# Reshaping an antibody interface against a spike base protein

The target was a spike base protein of the RCAP_Rcc01079 family from Alphaproteobacteria, possibly just one domain of it.

Target sequence: MKDKAIHISRHNGSPGENLWPITPSDDADLAFVTRGLYVGGDGDLMVIPWNGGELGDPVPIVGVLAGSLLPFRVARVLATGTTATNIVGID

Starting antibody Fv, numbered sequentially along each chain: VH: EVKLEESGGGLVQPGGSMKLSCAASGFDFSKHFMDWVRQSPEKGLEWVAEILTKLRNYATNYAESVKGRFTISRDDSRSVVYLQMNNLKPEDTGIYYCTGQSFNYWGQGTTLTVSS VL: DIVLTQSPASLAVSLGQRATISCRASESITREAISFLNWFQQKAGQPPKFLIYAASFLQSGVPARFSGSGSGTDFSLIIHPVEEDDTAVYFCQQVYSLPPTFGGGTKLEIK

Backbone model:
């Protein structure tokens, strides 16, 4: 599995300044592990959290409010189970 | 394909009442917030009301200009959102749009005219 | 309520050129590097169409000739190159706080 620790250590203790759009995918990890997620369109997220060296099991986050800033370390946002839209990764 | 169809608009006298309906299809209606937005030449686009999901206890919020007079509701089994409008004023005249998932989906609108 | 002031109210731009539309918020609508500003396009006789979220991110299916920028209180929508199909009224919207509010609109005509 991909190890994103070097990107995380570069950004630990700093304000989040890198933003990129997230297209949910069942087949691909994010390019970088997030420090947070912005969700502009309400709905559910299905995510794979990052746990320091391995991808975890899929975890649903249900009923996310529009305009939410979620402080999660996420390695993948799955297309299956995600109905939220306008998702921006923060690292 | 997502589809929102508003109905129930028309001409009404000041002080009157009207109920708008919006039939939704093509998305998981019960999982998403729904809003009403109106448009007039004088005020432009104006948010009116929102209703959240069952998971959020169907919580509602209203624009101050309509609070106490308008009631938003939804029927998840029929995929319909409603706007009950009471004590209508000329200022309420406009095109009323049903919108879903935080303004991602819009209907074509239904026109309300409040006039003597 | 957060007031959004758009300028200009209207503009005419030659085909293939750049259109720039400004939106100014009465207070900052940026938090943790996210700007809570959306852009919509409304063609005559149609409902608004969602173009841009979080100030600079394109909605799915929106052509790359649309771009957004800004933070804090000052935001811009840029259309380059402008095409015939871009004749519309453009609205900014803040979703930072309730009630969500819209700008007054900017009418774009293509010459």
């Amino acid at each position: 599995m991909k190890d994103k620790a070097i990107h995380i250590s570069r950004h630990n203790g700093s304000p989040g300044e890198n933003l990129w759009p997230i297209t949910p995918s069942d087949d691909a990890d994010l390019a970088f592990v997030t420090r947070g997620l912005y969700v502009g369109g309400d709905g559910d997220l299905m995510v794979i959290p990052w746990n320091g060296g391995e991808l975890g099991d899929p975890v649903p986050i249900v009923g996310v409010l529009a305009g939410s800033l979620l402080p999660f370390r996420v390695a993948r946002v799955l297309a299956t189970g995600t109905t939220a839209t306008n998702i921006v990764g923060i690292d | 394909e997502v589809k929102l169809e508003e109905s129930g608009g028309g001409l009404v006298q000041p002080g009157g009442s009207m109920k708008l309906s919006c039939a939704a299809s093509g998305f998981d209606f019960s999982k998403h917030f729904m809003d009403w937005v109106r448009q007039s030449p004088e005020k432009g686009l104006e948010w009116v009301a929102e209703i959240l999901t069952k998971l959020r206890n169907y919580a509602t919020n209203y624009a101050e200009s309509v609070k106490g007079r308008f009631t938003i509701s939804r029927d998840d089994s029929r995929s319909v959102v409603y706007l009950q409008m009471n004590n209508l004023k000329p200022e309420d005249t406009g095109i009323y749009y049903c919108t879903g998932q935080s303004f991602n989906y819009w209907g074509q609108g239904t026109t309300l005219t409040v006039s003597s | 309520d957060i007031v959004l002031t758009q300028s200009p109210a209207s503009l005419a731009v030659s085909l293939g050129q750049r259109a720039t539309i400004s939106c100014r918020a009465s207070e900052s609508i940026t938090r943790e590097a996210i700007s809570f500003l959306n852009w919509f396009q409304q063609k005559a006789g149609q409902p608004p169409k969602f173009l841009i979220y979080a100030a600079s991110f394109l909605q799915s299916g929106v052509p790359a000739r649309f771009s957004g920028s800004g933070s804090g209180t000052d935001f811009s929508l840029i259309i380059h190159p402008v095409e015939e199909d871009d004749t519309a009224v453009y609205f900014c919207q803040q979703v930072y706080s309730l009630p969500p509010t819209f700008g007054g609109g900017t009418k774009l005509e293509i010459k």

Every structure and every effect on binding described here came from computation, not experiment.

## The target's D42 loop and nearby strands

The first mutant combined heavy-chain F33P/N104R with light-chain F57L. F33 had lain against target D42 and L65, with a backbone hydrogen bond to D42. N104 had bonded to target T85, and F57 had covered target L19, W20, P21 and V88. The change was predicted to be strongly destabilizing for binding, and the starting design remained the reference. No reliable complex emerged. Proline lacks a backbone NH to donate, a plausible liability beside D42, though any of the swaps could have been responsible.

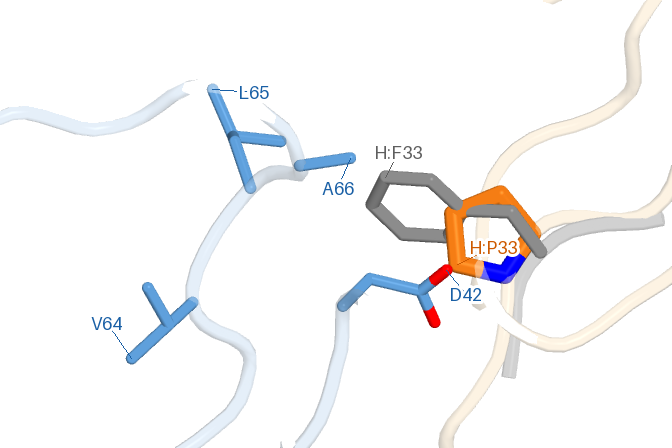
Heavy-chain F33P, overlaid on the reference pose near target D42 and L65, with the old side chain gray, the new one orange and target residues blue. The close-ups each come from a single predicted structure, whose polar contacts are dashed; the text follows the consensus of the predictions, so the two can differ.

Heavy-chain F33Y and light-chain R31L/F57R revisited two of those sites and added R31, which had touched target L69. The mutant's predicted affinity came out far behind the reference. Its placement was uncertain, but a charged arginine may have been a poor match for the hydrophobic patch under F57.

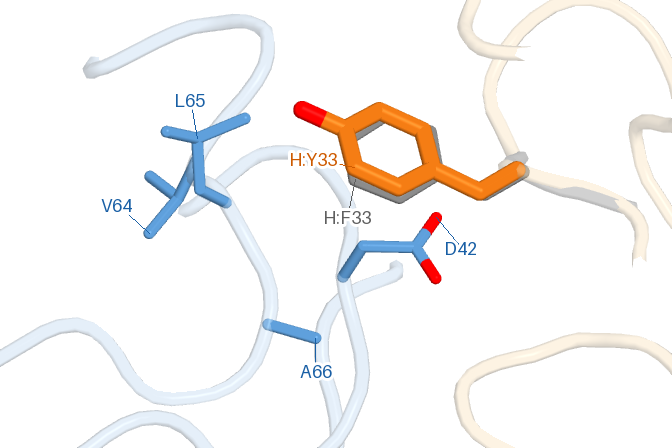
Heavy-chain F33Y, overlaid on the reference pose beside target D42, L65 and A66.

Heavy-chain Q101N in CDR-H3 was paired with light-chain F36Y in CDR-L1. Q101 had rested against target G41 and D42 and bonded to the backbones of D42 and T83, while F36 had met target Y38, G67 and L69. When these swaps were applied, predicted binding strengthened, and the mutant became the reference. The shorter N101 kept the D42 backbone bond and bonded to T85. Y36 lost L69 but gained a hydrogen bond to the G67 backbone, presumably through its hydroxyl. Elsewhere, heavy-chain N104 gained a bond to target N86, and light-chain A54 eased away from target Y38. The added polar contacts probably helped, although neither swap was tested alone.

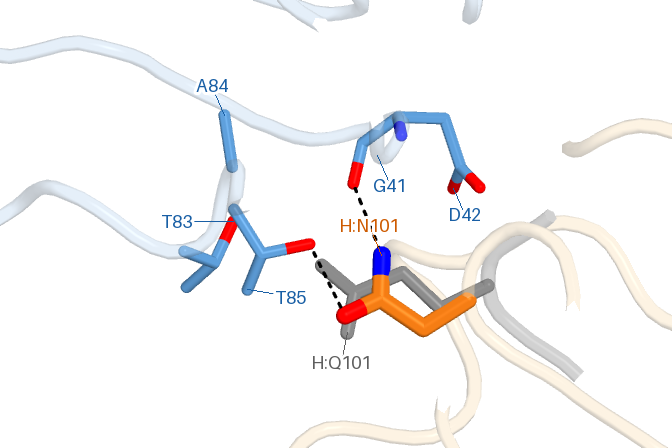
Heavy-chain Q101N among target G41, D42, T83 and T85.

## Around target Y38

Light-chain Y53M/A54V altered a framework residue that had leaned on target N86 and V88, and a CDR-L2 neighbor that only grazed target Y38. With these swaps, computed binding came out much weaker than for the reference. The complex could not be placed with confidence. Methionine may have been a poor substitute for a flat ring, or branched valine may have crowded the site.

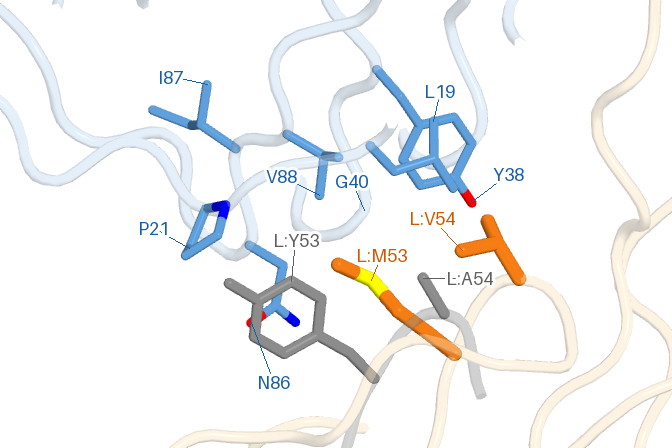
Light-chain Y53M/A54V near target Y38, N86 and V88.

Next came heavy-chain S102F with light-chain I34V. S102 had hydrogen-bonded to the side chain and backbone of target D42, and I34 had sat among target L19, Y38, L69 and I90. The pair left predicted binding about unchanged, so the reference stayed. F102 retained its backbone bond to D42 and reached target A66, while the smaller V34 lost L19 and I90. Heavy-chain N101 added a bond to D42, and light-chain A54 regained Y38. Gains and losses may have offset each other.

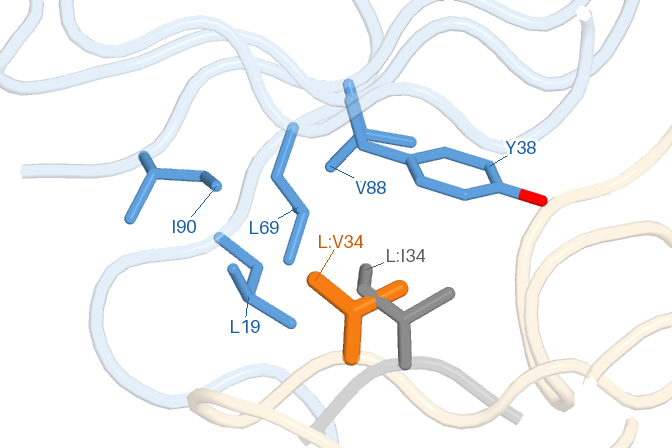
Light-chain I34V facing target L19, Y38, L69 and I90.

Heavy-chain R56I accompanied light-chain Y36F/Y53K. R56, in CDR-H2, had bonded to the target G63 backbone and lain along L65. Y36 had held the G67 backbone bond, and Y53 had covered N86 and V88. The consequence was a steep fall in predicted binding, with no dependable pose. Isoleucine and phenylalanine could not supply those side-chain hydrogen bonds, and lysine brought charge toward V88, so there were several possible causes.

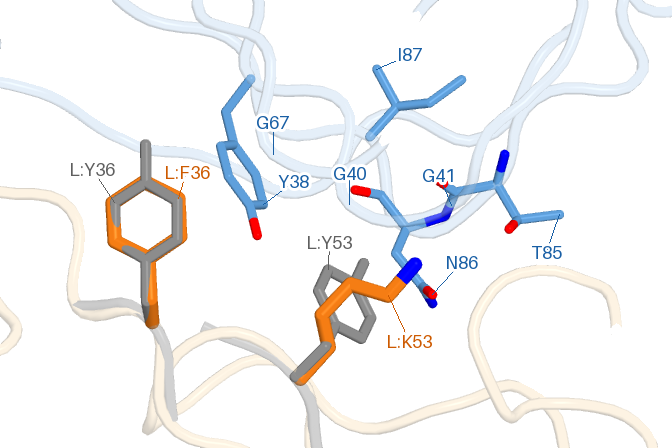
Light-chain Y36F/Y53K, overlaid on the reference pose near target Y38, G67 and N86.

Light-chain Y36H/F57Y exchanged the rings that had met target Y38 and G67 and the L19, W20, P21 and V88 patch, respectively. The computed verdict was destabilizing for binding. H36 stayed against Y38 and G67 but lost the hydrogen bond. Y57 lost L19, while light-chain I34 picked up V88. Histidine was probably too short to stand in for the tyrosine hydroxyl, and the hydrophobic patch may have preferred a plain phenyl ring.

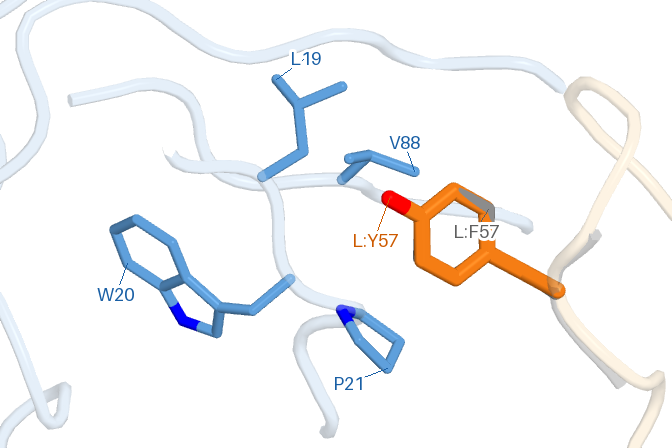
Light-chain F57Y over target L19, W20, P21 and V88.

Heavy-chain S102L and light-chain Y36S/A54N replaced the serine bonded to target D42, the ring against target Y38 and G67, and the alanine at the fringe of Y38. Set against the reference, modelled affinity fell far behind. No trustworthy structure resulted. Since phenylalanine had been tolerated at 102, losing the Y36 ring or enlarging A54 seemed likelier explanations than bulk at 102.

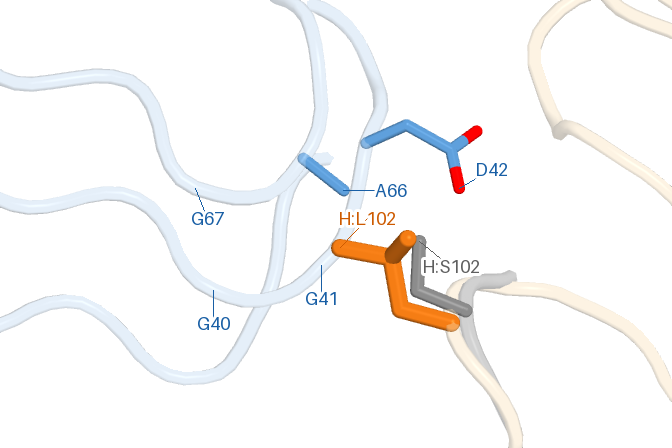
Heavy-chain S102L, overlaid on the reference pose beside target G41, D42 and A66.

## The acidic loop and its flanks

Heavy-chain K31P was combined with light-chain A54Y. K31, in CDR-H1, had formed a salt bridge with target D44, and A54 had made only glancing contact with target Y38. With these swaps applied, binding was expected to weaken greatly. The docking was unresolved. Proline removed the charge and could have distorted the loop, while tyrosine may not have fitted at 54.

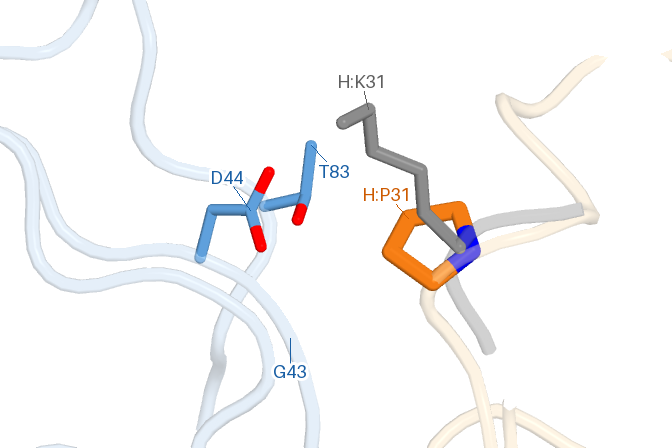
Heavy-chain K31P, overlaid on the reference pose near target G43, D44 and T83.

Heavy-chain K31Y/S102W put aromatic rings in place of the partners of target D44 and D42. With this pair, predicted binding came out far weaker than for the reference. Y31 settled against target T83. W102 spread over target G40, A66 and G67 and kept only its backbone bond to D42, while heavy-chain N101 touched G41. The extra packing apparently could not repay the lost salt bridge and serine hydrogen bonding.

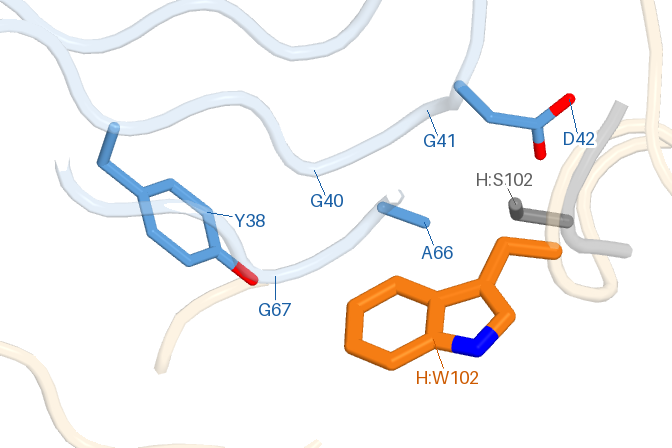
Heavy-chain S102W beside target G40, D42, A66 and G67.

Heavy-chain K31T/H32S shortened the lysine paired with target D44 and the histidine that had bonded to D42 and rested on T83. The swaps weakened predicted binding. T31 bonded to T83 and heavy-chain D28 came into contact with it too, but S32 scarcely reached D42. These small polar side chains probably could not span the gap to the acidic loop.

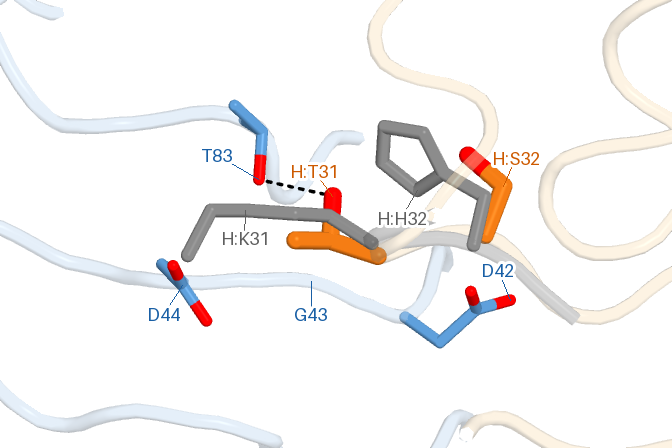
Heavy-chain K31T/H32S facing target D42, D44 and T83.

Heavy-chain S102D/N104D changed the CDR-H3 residues that had bonded to target D42 and to T85 and N86, respectively. In the prediction, binding worsened sharply, and no convincing complex formed. Added negative charge beside D42 would be expected to repel it, and aspartate at 104 lacked asparagine's hydrogen-bond donor.

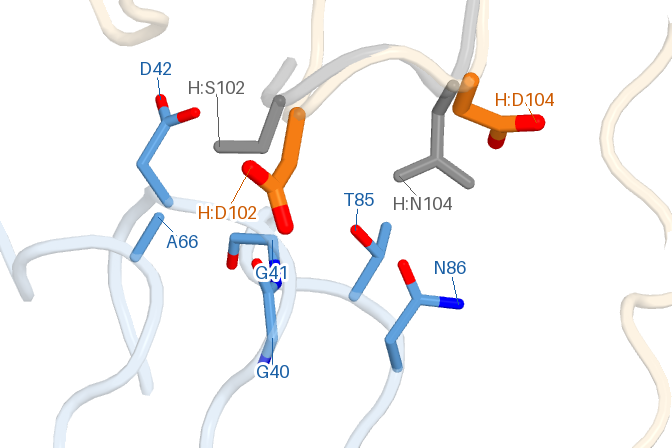
Heavy-chain S102D/N104D, overlaid on the reference pose near target D42, T85 and N86.

Heavy-chain R56T and light-chain Y53T replaced the residues contacting target G63 and L65 on one flank and N86 and V88 on the other. The change was judged heavily destabilizing for modelled binding. The binding geometry was unclear, but threonine probably lacked the reach of either original side chain.

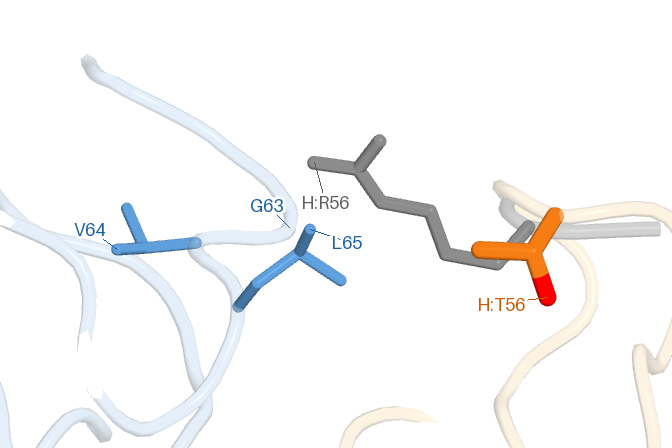
Heavy-chain R56T, overlaid on the reference pose along target G63, V64 and L65.

Heavy-chain F33K was paired with light-chain V95T. F33 had touched target D42 and L65 and made a backbone bond to D42, whereas V95, in CDR-L3, had no lasting target contact. The mutant's predicted affinity came out far ahead, and it became the reference. K33 kept both kinds of contact with D42 but lost L65, and T95 remained out of contact. Heavy-chain N101 gained a bond to D42, heavy-chain H32 and S102 each lost one, and light-chain A54 met target Y38 again. The contacts did not explain so large a gain. A positive charge near the acidic loop was a plausible contributor, but no salt bridge from K33 appeared, and V95T could have acted indirectly.

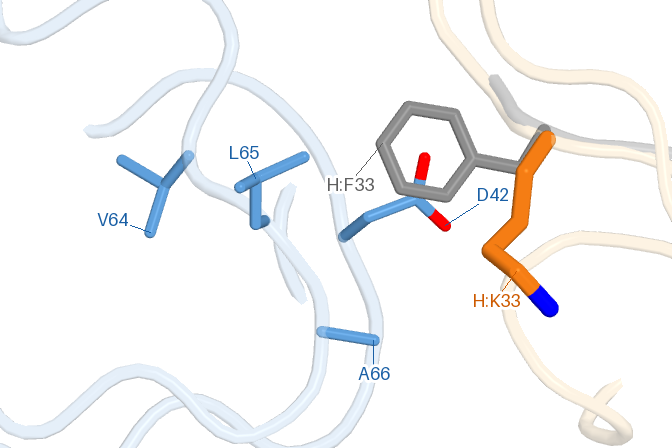
Heavy-chain F33K next to target D42, V64 and L65.

## Near target V62, L69 and V88

Heavy-chain K31R came with light-chain R31S/A54G. The lysine had lain against target D44 in a salt bridge, the arginine had touched target L69, and the alanine had touched target Y38. When these swaps were applied, computed binding weakened. Heavy-chain R31 preserved the salt bridge and S102 recovered its backbone bond to D42, but light-chain S31 and G54 made no consistent target contact. Keeping the charge pair was evidently not enough, perhaps because of the lost packing.

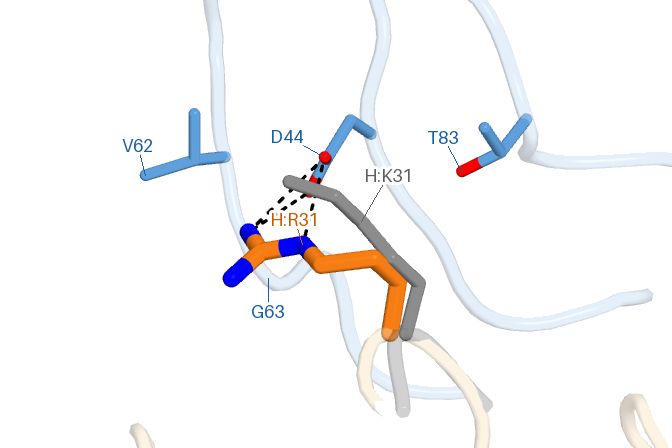
Heavy-chain K31R near target D44, V62 and T83.

Heavy-chain L55F was combined with light-chain T30N/Y53F. L55, in CDR-H2, had rested on target V62, T30 had made no stable target contact, and Y53 had covered target N86 and V88. With these swaps, predicted binding came out stronger than for the reference, and all were kept. F55 extended across V62 and G63, N30 stayed out of contact, and F53 retained N86 and V88. Broader packing at 55 may have helped, and the hydroxyl at 53 appeared dispensable, but the individual contributions were not separated.

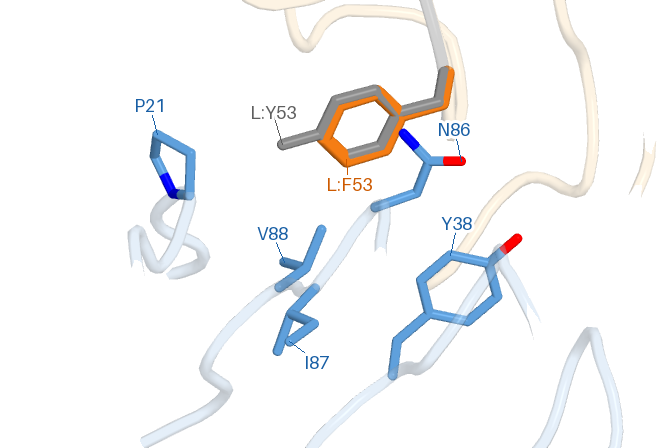
Light-chain Y53F beside target Y38, N86 and V88.

## The assembled interface

That mutant was the best overall, with a confidently modelled interface and predicted binding far stronger than at the start. It carried heavy-chain F33K/L55F/Q101N and light-chain T30N/F36Y/Y53F/V95T.

Final sequence: VH: EVKLEESGGGLVQPGGSMKLSCAASGFDFSKHKMDWVRQSPEKGLEWVAEILTKFRNYATNYAESVKGRFTISRDDSRSVVYLQMNNLKPEDTGIYYCTGNSFNYWGQGTTLTVSS VL: DIVLTQSPASLAVSLGQRATISCRASESINREAISYLNWFQQKAGQPPKFLIFAASFLQSGVPARFSGSGSGTDFSLIIHPVEEDDTAVYFCQQTYSLPPTFGGGTKLEIK

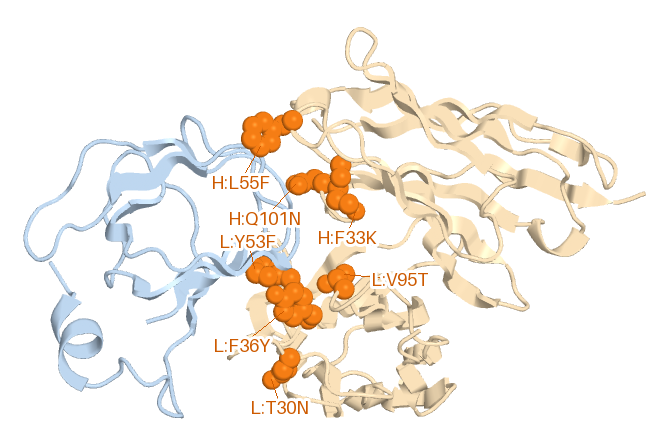
The final complex, with the target pale blue, the binder pale orange and side chains that differ from the start shown as orange spheres.

Because every mutant combined swaps, the preferences at single positions remained inferences. At the target's acidic D42 and D44 loop, the predictions favored heavy-chain lysines at 31 and 33, histidine at 32, and asparagines at 101 and 104, which bonded to D42, T85 and N86 between them. Along target V62 to L65, they favored a ring at heavy-chain 55 and the long, hydrogen-bonding R56.

On the target's more hydrophobic strands, the predictions favored light-chain I34 against L19, Y38, L69 and I90, phenylalanines at 53 and 57 around V88, and a tyrosine at 36 able to reach the G67 backbone. Alanine remained the preferred residue at light-chain 54, as both larger and smaller replacements appeared only in weaker mutants. The predictions argued against adding acidic residues near target D42, putting proline in CDR-H1, shortening heavy-chain R56, giving up the D44 salt bridge, or replacing the light-chain contact rings with nonaromatic side chains.